Mutational analysis of a minibinder against bacterial ribosomal protein uL22

The target was the bacterial large ribosomal subunit protein uL22.

Target sequence: MAFAVARARYLRIAPRKLRLVADLIRGKTVEEARTMLAYSLKRGAPLLSKVLESAVANAEYVATERNERIDSEEMLVTWITVDEGPTLRRFRPQPRGRATRIRKRSSHVELWLGEAVEAEEGAGVKATR

Starting minibinder sequence: GIMEIDGFTVEIVPIEGEDPDEPYVRIIFRDEDGEVMAIASMPADDVSEEYIREVIERIKRYQ

Predicted starting complex, target first:
Amino acid sequence: MAFAVARARYLRIAPRKLRLVADLIRGKTVEEARTMLAYSLKRGAPLLSKVLESAVANAEYVATERNERIDSEEMLVTWITVDEGPTLRRFRPQPRGRATRIRKRSSHVELWLGEAVEAEEGAGVKATR
Amino acid sequence: GIMEIDGFTVEIVPIEGEDPDEPYVRIIFRDEDGEVMAIASMPADDVSEEYIREVIERIKRYQ
């Protein structure tokens, strides 16, 4: 079984917010994930869509290197994690007061695509992180 | 670069990303028979041997 992986760092969104979107696509096919992300109004959706498409590109590269055809839309998001990135502290000027401290959170994400296993020959659903 | 870890051949190749200030690499994982088992992409400064070993361990677990 071959895998395609994409990681992105320093996404400007809080990890808790991005995890809500990541949970929607975990275990879905690429086709389902694309649809869910395309119709989502969450800020995390376009960010994860970009990571998903990077992983799809890697999957097509695997197929090319193996001289195989794959149906990338039927591949599964077998694993996705969101980790906390650095928190940036900024001061925003105020017209009649002291600058207000603001926090800009960031996230790191890793997404794996795997091939669907025909007739339950693989038991990958129990892999934990 | 090219390295061997746990019987895998791991090749790291620069790729162009959307942000020219954040370069990305492609990492190609080949098993003992030369078969591509995984391809990963990520920022170049995100690559570590520890991560590469984690990927290999996951590949092995699902074979």

All structures and outcomes were computed rather than measured, with each effect inferred by comparing predicted interfaces.

The first design carried p.Ile59Phe, at a site in the binder's helix where isoleucine packed against target Phe3. It was predicted to perform far below the starting sequence, which remained the template, the best design so far. Phenylalanine made no stable contact with the target, possibly because its rigid ring could not fit where the branched side chain had sat.

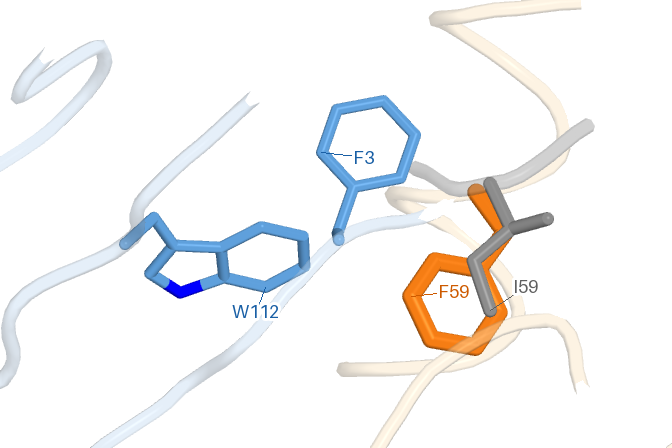
The p.Ile59Phe site with target Phe3 and Trp112, showing the old side chain in gray, the new one in orange and target residues in blue. Throughout, dashed lines are the polar contacts of just the one model drawn; the text follows the consensus of the predictions, so the two can differ.

The mutation p.Ile39Val shortened a residue in the binder's fourth strand that formed backbone hydrogen bonds with target Phe3 and Val5 and packed against target Asn58, Tyr61 and Val62. It was predicted to enhance affinity, and the design became the template. Valine kept all these contacts, while binder Arg26 gained a hydrogen bond to target Asn58 and binder Ile28 reached target Tyr61. The smaller side chain may have let the binder's sheet settle closer to the target helix.

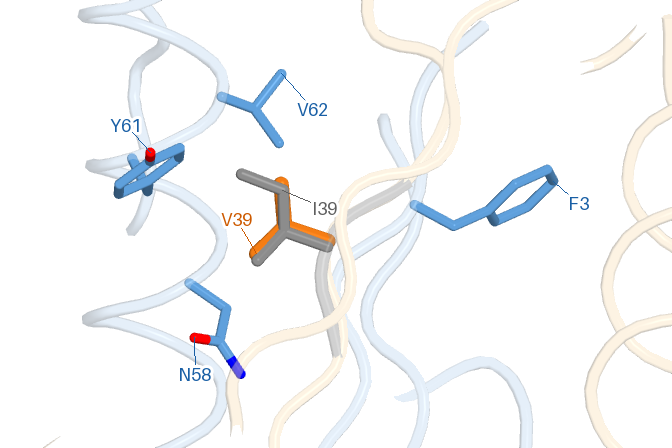
The p.Ile39Val site with target Phe3, Asn58, Tyr61 and Val62.

In the same strand, p.Ala38Met replaced an alanine resting on target Phe3. With this mutation, binding was expected to weaken greatly, and the template was retained. Methionine touched target Val5 and Trp112 as well as Phe3, but binder Ile59 lost Phe3 and binder Gln63 lost its hydrogen bond to the backbone of target Met1. The long side chain probably displaced the end of the binder's helix.

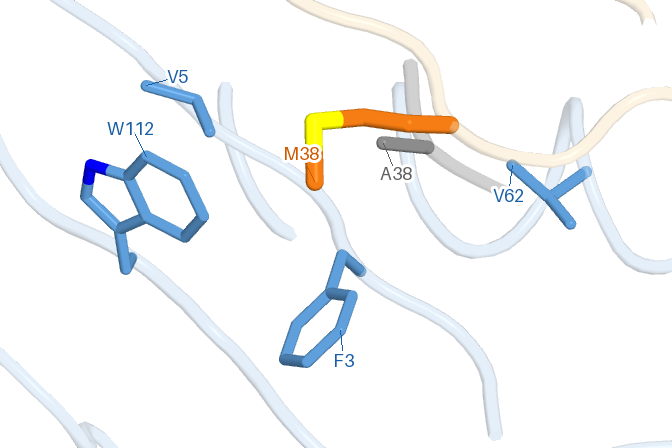
The p.Ala38Met site with target Phe3, Val5, Val62 and Trp112.

Binder Ser41, which paired through its backbone with target Val5 and Arg7 and hydrogen-bonded to target Asn58, was changed by p.Ser41Met. In the prediction, this design fell far short of the template. The backbone pairing survived, but methionine merely packed against Asn58, which also lost its hydrogen bond from binder Arg26. A long nonpolar side chain appeared poorly suited to this polar site.

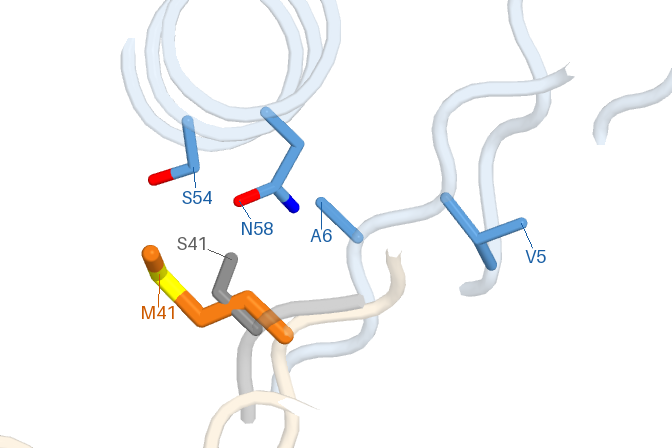
The p.Ser41Met site with target Val5, Ala6, Ser54 and Asn58.

The mutation p.Val36Arg altered a binder loop residue that packed against target Val62 and Glu65 and hydrogen-bonded through its backbone to target Arg66. Relative to the template, it was predicted to reduce affinity sharply. Arginine formed a salt bridge with Glu65 and a hydrogen bond to the backbone of target Tyr61, but the bond to Arg66 disappeared, as did the packing of binder Glu35 on that residue. The new polar contacts apparently could not make up for unsettling the loop.

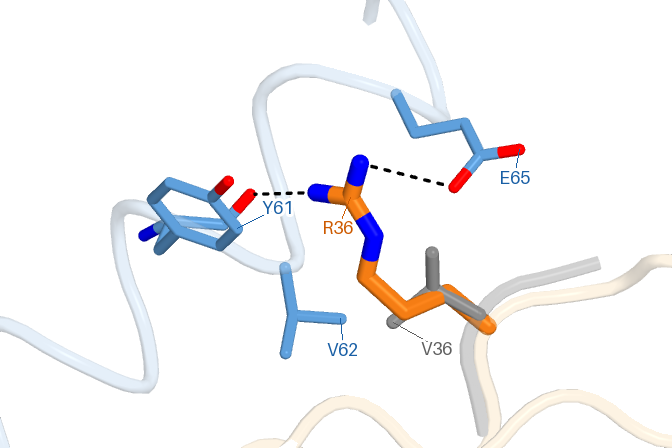
The p.Val36Arg site with target Tyr61, Val62 and Glu65.

The pair p.Arg26Thr/p.Arg58Trp replaced a binder strand arginine that contacted target Asn58 and Tyr61 and a binder helix arginine that lay against target Trp79 and Trp112. Binding was expected to become much weaker, so neither mutation was kept. Thr26 had no lasting target contact, and Trp58 packed against target Trp112 and Lys126 but not Trp79. Either loss could have contributed, and the two were not tested separately.

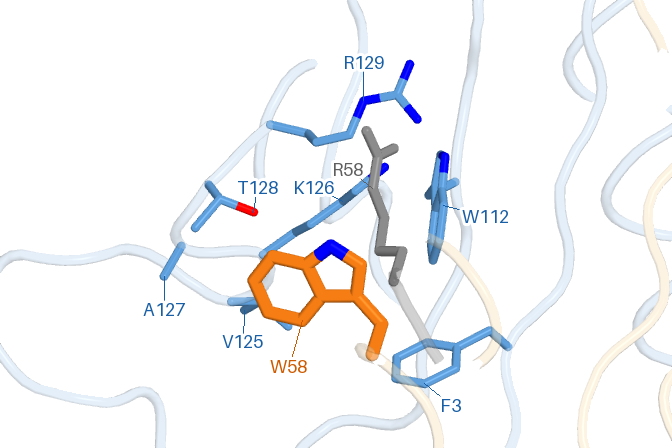
The p.Arg58Trp site with target Phe3, Trp112 and Val125 through Arg129.

In p.Arg26Leu/p.Glu35Asp, the same strand arginine was changed together with a binder loop glutamate that packed against target Arg66 and formed a salt bridge with it. The design was predicted to underperform the template. Leu26 kept the packing on target Tyr61 without the hydrogen bond to target Asn58, and Asp35 hardly reached Arg66. Aspartate was probably too short for the salt bridge, although its share of the decline was not isolated.

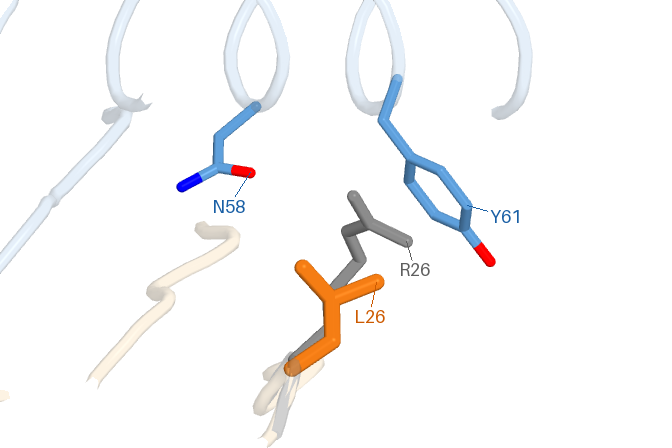
The p.Arg26Leu site with target Asn58 and Tyr61.

The design p.Pro43Ala/p.Tyr51Phe altered a binder proline that packed against target Arg9 and a binder helix tyrosine that packed against target Arg7 and Glu110, hydrogen-bonding to the latter. It was predicted to roughly preserve affinity, and the template was unchanged. Ala43 only grazed Arg9, but binder Asp45 gained a salt bridge to it. Phe51 lost the hydrogen bond while extending its packing to target Val5. These gains may have offset the losses.

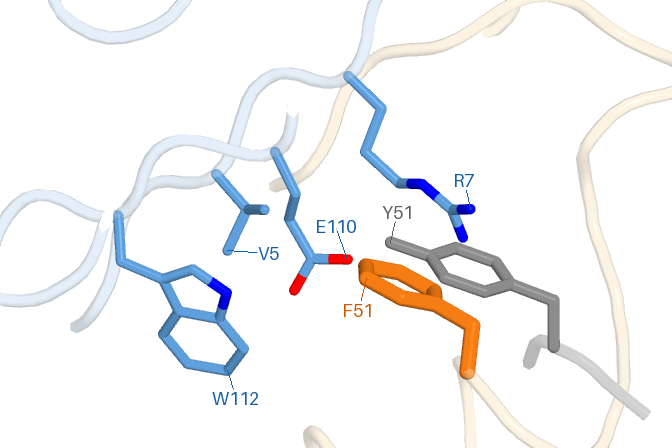
The p.Tyr51Phe site with target Val5, Arg7, Glu110 and Trp112.

The mutations p.Glu18Gln/p.Met42Glu affected a binder loop glutamate in a salt bridge with target Lys50 and a binder strand methionine packed against target Arg7. Together they were expected to weaken binding markedly and were set aside. Gln18 made no persistent target contact. Glu42 formed a salt bridge with Arg7, but binder Asp46 lost its own, suggesting that the new charge competed for an existing partner. The effect could not be assigned to either mutation alone.

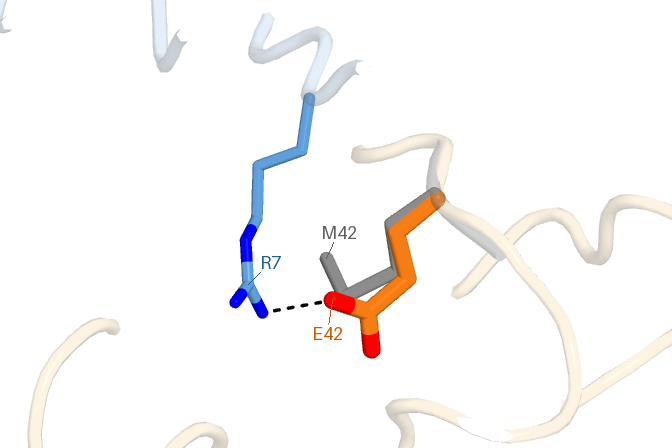
The p.Met42Glu site with target Arg7.

The mutation p.Ile28Gly removed a side chain in the binder's third strand that packed against target Tyr61. The design was predicted to perform about as well as the template, which stayed in place. Glycine had no regular contact with the target, and binder Arg26 lost its hydrogen bond to target Asn58. Neither interaction therefore seemed essential.

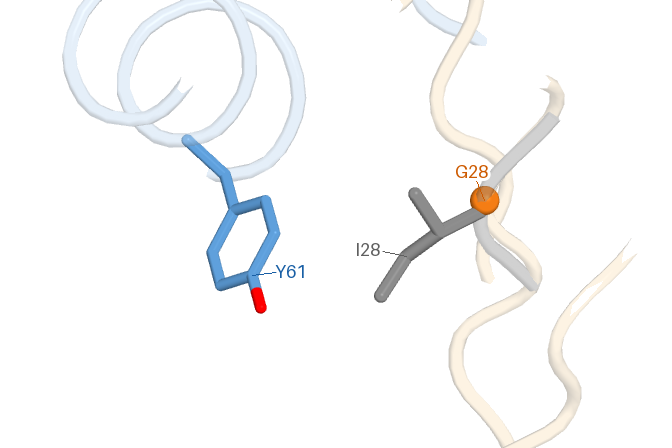
The p.Ile28Gly site with target Tyr61.

In the binder's helix, p.Glu54Arg/p.Val55Tyr replaced a glutamate with no stable target contact and a valine that packed against target Trp112. Compared with the template, the pair was predicted to increase affinity, and both mutations were carried forward. Arg54 likewise made no stable contact, whereas Tyr55 spread across target Val5, Glu110 and Trp112 and hydrogen-bonded to Glu110. Binder Tyr51 switched its hydrogen bond from Glu110 to target Arg7, binder Arg58 gained a salt bridge with Glu110, and binder Ile59 left target Phe3. Fuller coverage of the target sheet by tyrosine was a plausible cause, but a charge effect from Arg54 could not be excluded.

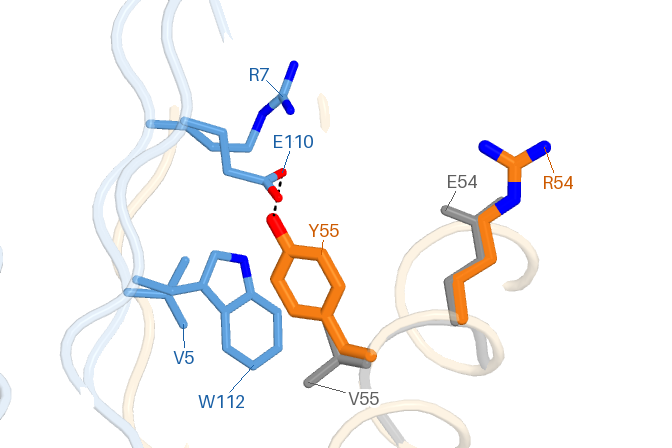
The p.Glu54Arg/p.Val55Tyr sites with target Val5, Arg7, Glu110 and Trp112.

The pair p.Ala38Leu/p.Ser41Thr changed the binder alanine on target Phe3 and the binder serine hydrogen-bonded to target Asn58. Binding was expected to be far weaker than with the template. Thr41 reproduced the contacts of serine, while Leu38 reached target Val5 and Trp112, and binder Ile59 lost its packing on Trp112. This pattern suggested crowding at position 38, though the pair alone could not establish it.

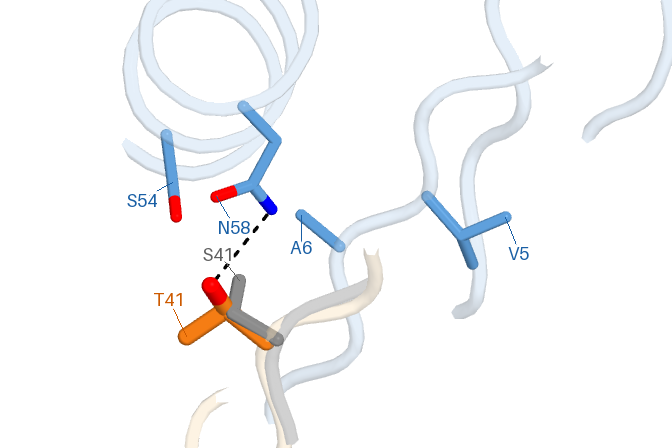
The p.Ser41Thr site in the double mutant, with target Val5, Ala6, Ser54 and Asn58.

The mutation p.Ala38Leu was then assessed alone, again replacing the alanine on target Phe3. This design was predicted to rank far below the template. Leucine touched target Phe3, Ala4, Val5 and Trp112, but binder Ile59, Tyr62 and Gln63 lost contact with target Trp112, Trp79 and Met1, respectively. Leucine was thus sufficient for a large decline and, like methionine, probably pushed the binder's C-terminal end away.

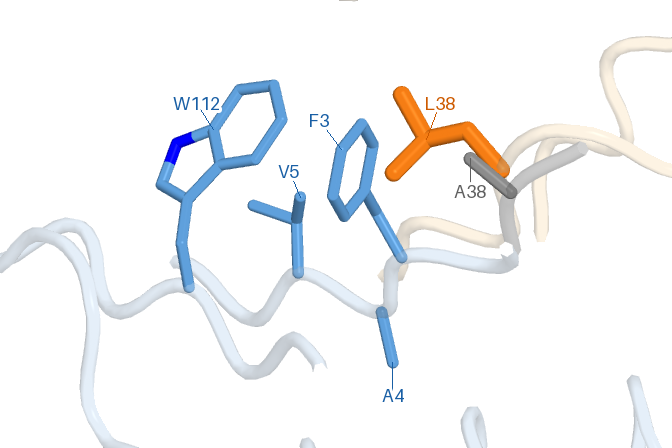
The p.Ala38Leu site with target Phe3, Ala4, Val5 and Trp112.

The design p.Arg26Val/p.Asp45Lys changed the binder arginine contacting target Asn58 and Tyr61 and a binder loop aspartate at the fringe of target Arg9. It was predicted to lower affinity greatly and was not adopted. Val26 scarcely reached Asn58, and Lys45 had no steady partner. Binder Pro43 lost target Arg7 and Arg9, and binder Asp46 lost its salt bridge to Arg7. Repulsion between lysine and these arginines may have moved the loop, although the loss of Arg26 could also have mattered.

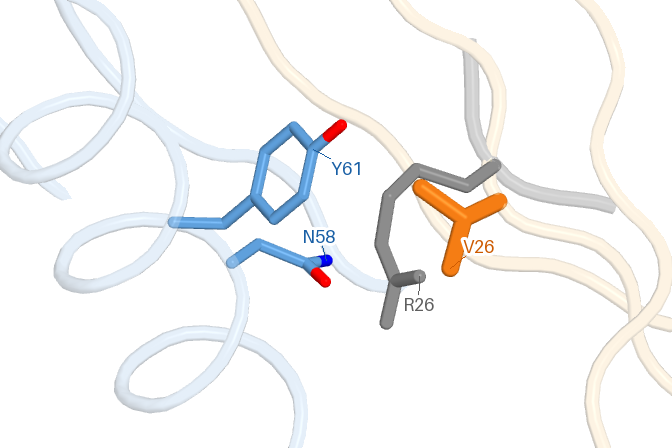
The p.Arg26Val site with target Asn58 and Tyr61.

Near the binder's C terminus, p.Tyr62His replaced a tyrosine packed against target Trp79. With this mutation, binding was expected to remain about the same, and the template was kept. Histidine also packed against Trp79, suggesting that a smaller ring could serve equally well there.

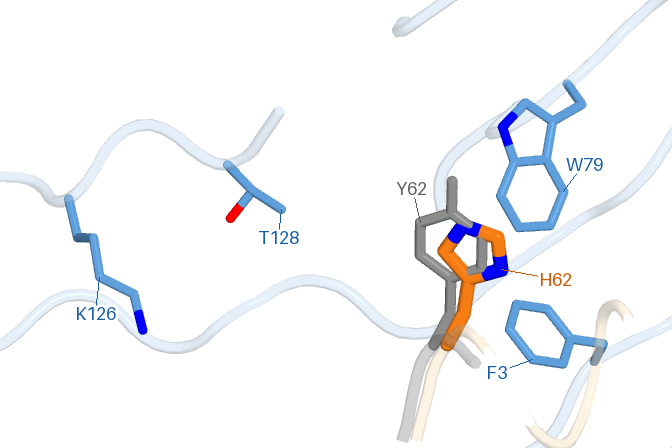
The p.Tyr62His site with target Phe3, Trp79, Lys126 and Thr128.

The mutation p.Val39Leu enlarged the binder residue that paired with target Phe3 and Val5 and packed against target Asn58, Tyr61 and Val62. The design was predicted to do much worse than the template. Leucine kept these contacts, but binder Pro43, Tyr55 and Ile59 lost their packing on target Arg7, Val5 and Trp112, respectively. Together with the isoleucine result, this suggested a tight site that favored a small, beta-branched residue, with added bulk disturbing the fit elsewhere.

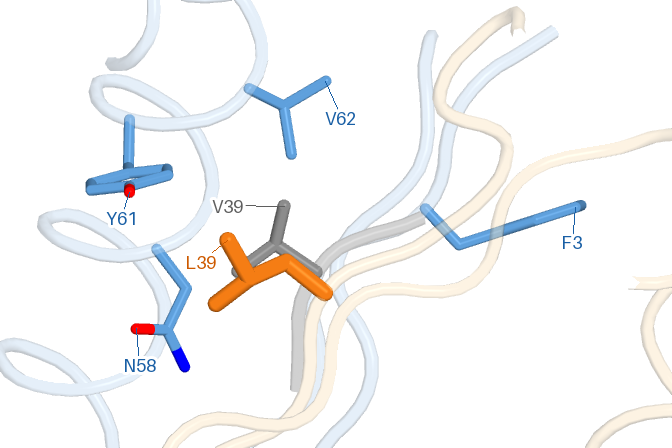
The p.Val39Leu site with target Phe3, Asn58, Tyr61 and Val62.

On its own, p.Ser41Thr added a methyl group to the binder serine that paired with target Val5 and Arg7 and hydrogen-bonded to target Asn58. It was predicted to leave affinity essentially unchanged and did not replace the template. Threonine maintained all these interactions, consistent with a preference for a small hydroxyl-bearing side chain and with leucine having caused the decline in p.Ala38Leu/p.Ser41Thr.

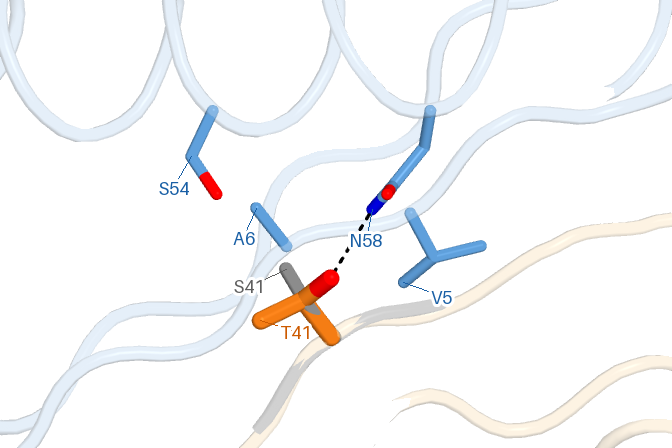
The p.Ser41Thr site in the single mutant, with target Val5, Ala6, Ser54 and Asn58.

The mutation p.Tyr51Arg replaced the binder helix tyrosine that now packed against and hydrogen-bonded to target Arg7. Binding was expected to strengthen, and the design became the template. Arginine still packed against Arg7, despite their like charges, and formed a salt bridge with target Glu110 as binder Arg58 lost its own. Position 51 may have been better placed to pair with this glutamate, though the exchange of contacts did not fully explain the gain.

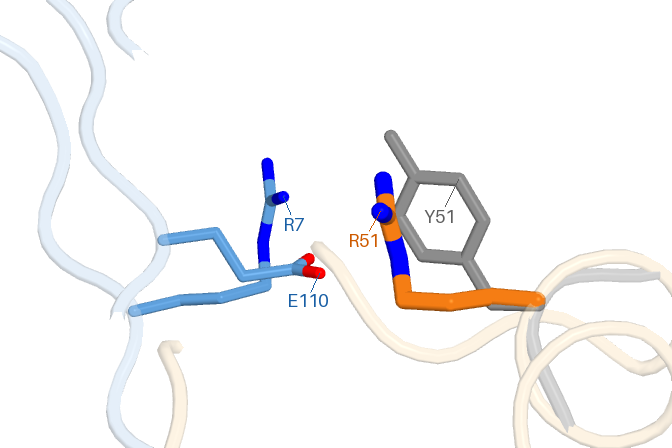
The p.Tyr51Arg site with target Arg7 and Glu110.

The best design overall carried p.Ile39Val/p.Tyr51Arg/p.Glu54Arg/p.Val55Tyr. It had a confidently modelled interface and was predicted to far outperform the starting binder.

Final sequence: GIMEIDGFTVEIVPIEGEDPDEPYVRIIFRDEDGEVMAVASMPADDVSEERIRRYIERIKRYQ

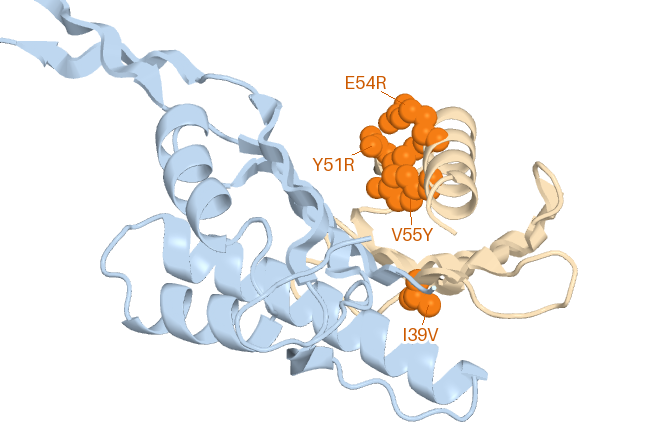
The final complex, with the target in pale blue, the binder in pale orange and side chains that differ from the start as orange spheres.

Overall, the predictions favored a binder whose fourth strand, residues 37 to 43, ran alongside target Phe3 to Arg7 and paired with it through the backbone. Compact side chains suited this strand: alanine at 38 against target Phe3, valine at 39 against the target helix, and serine or threonine at 41 beside target Asn58. Longer side chains at these positions were strongly disfavored, even when they added contacts. In the preceding loop, the predictions favored valine over arginine at 36 and supported keeping Glu35 within reach of target Arg66.

The binder's helix accommodated larger residues over the target sheet. The favored arrangement had arginine at 51 paired with target Glu110, tyrosine at 55 covering target Val5 and Trp112 (tested only with Arg54), and isoleucine rather than phenylalanine at 59. Binder positions 28 and 62 tolerated the substitutions tried. Evidence from paired mutations, which was less certain, favored retaining binder Glu18, Arg26, Met42 and Arg58, and keeping the loop at 45 and 46 acidic, without positive charge facing target Arg7 and Arg9.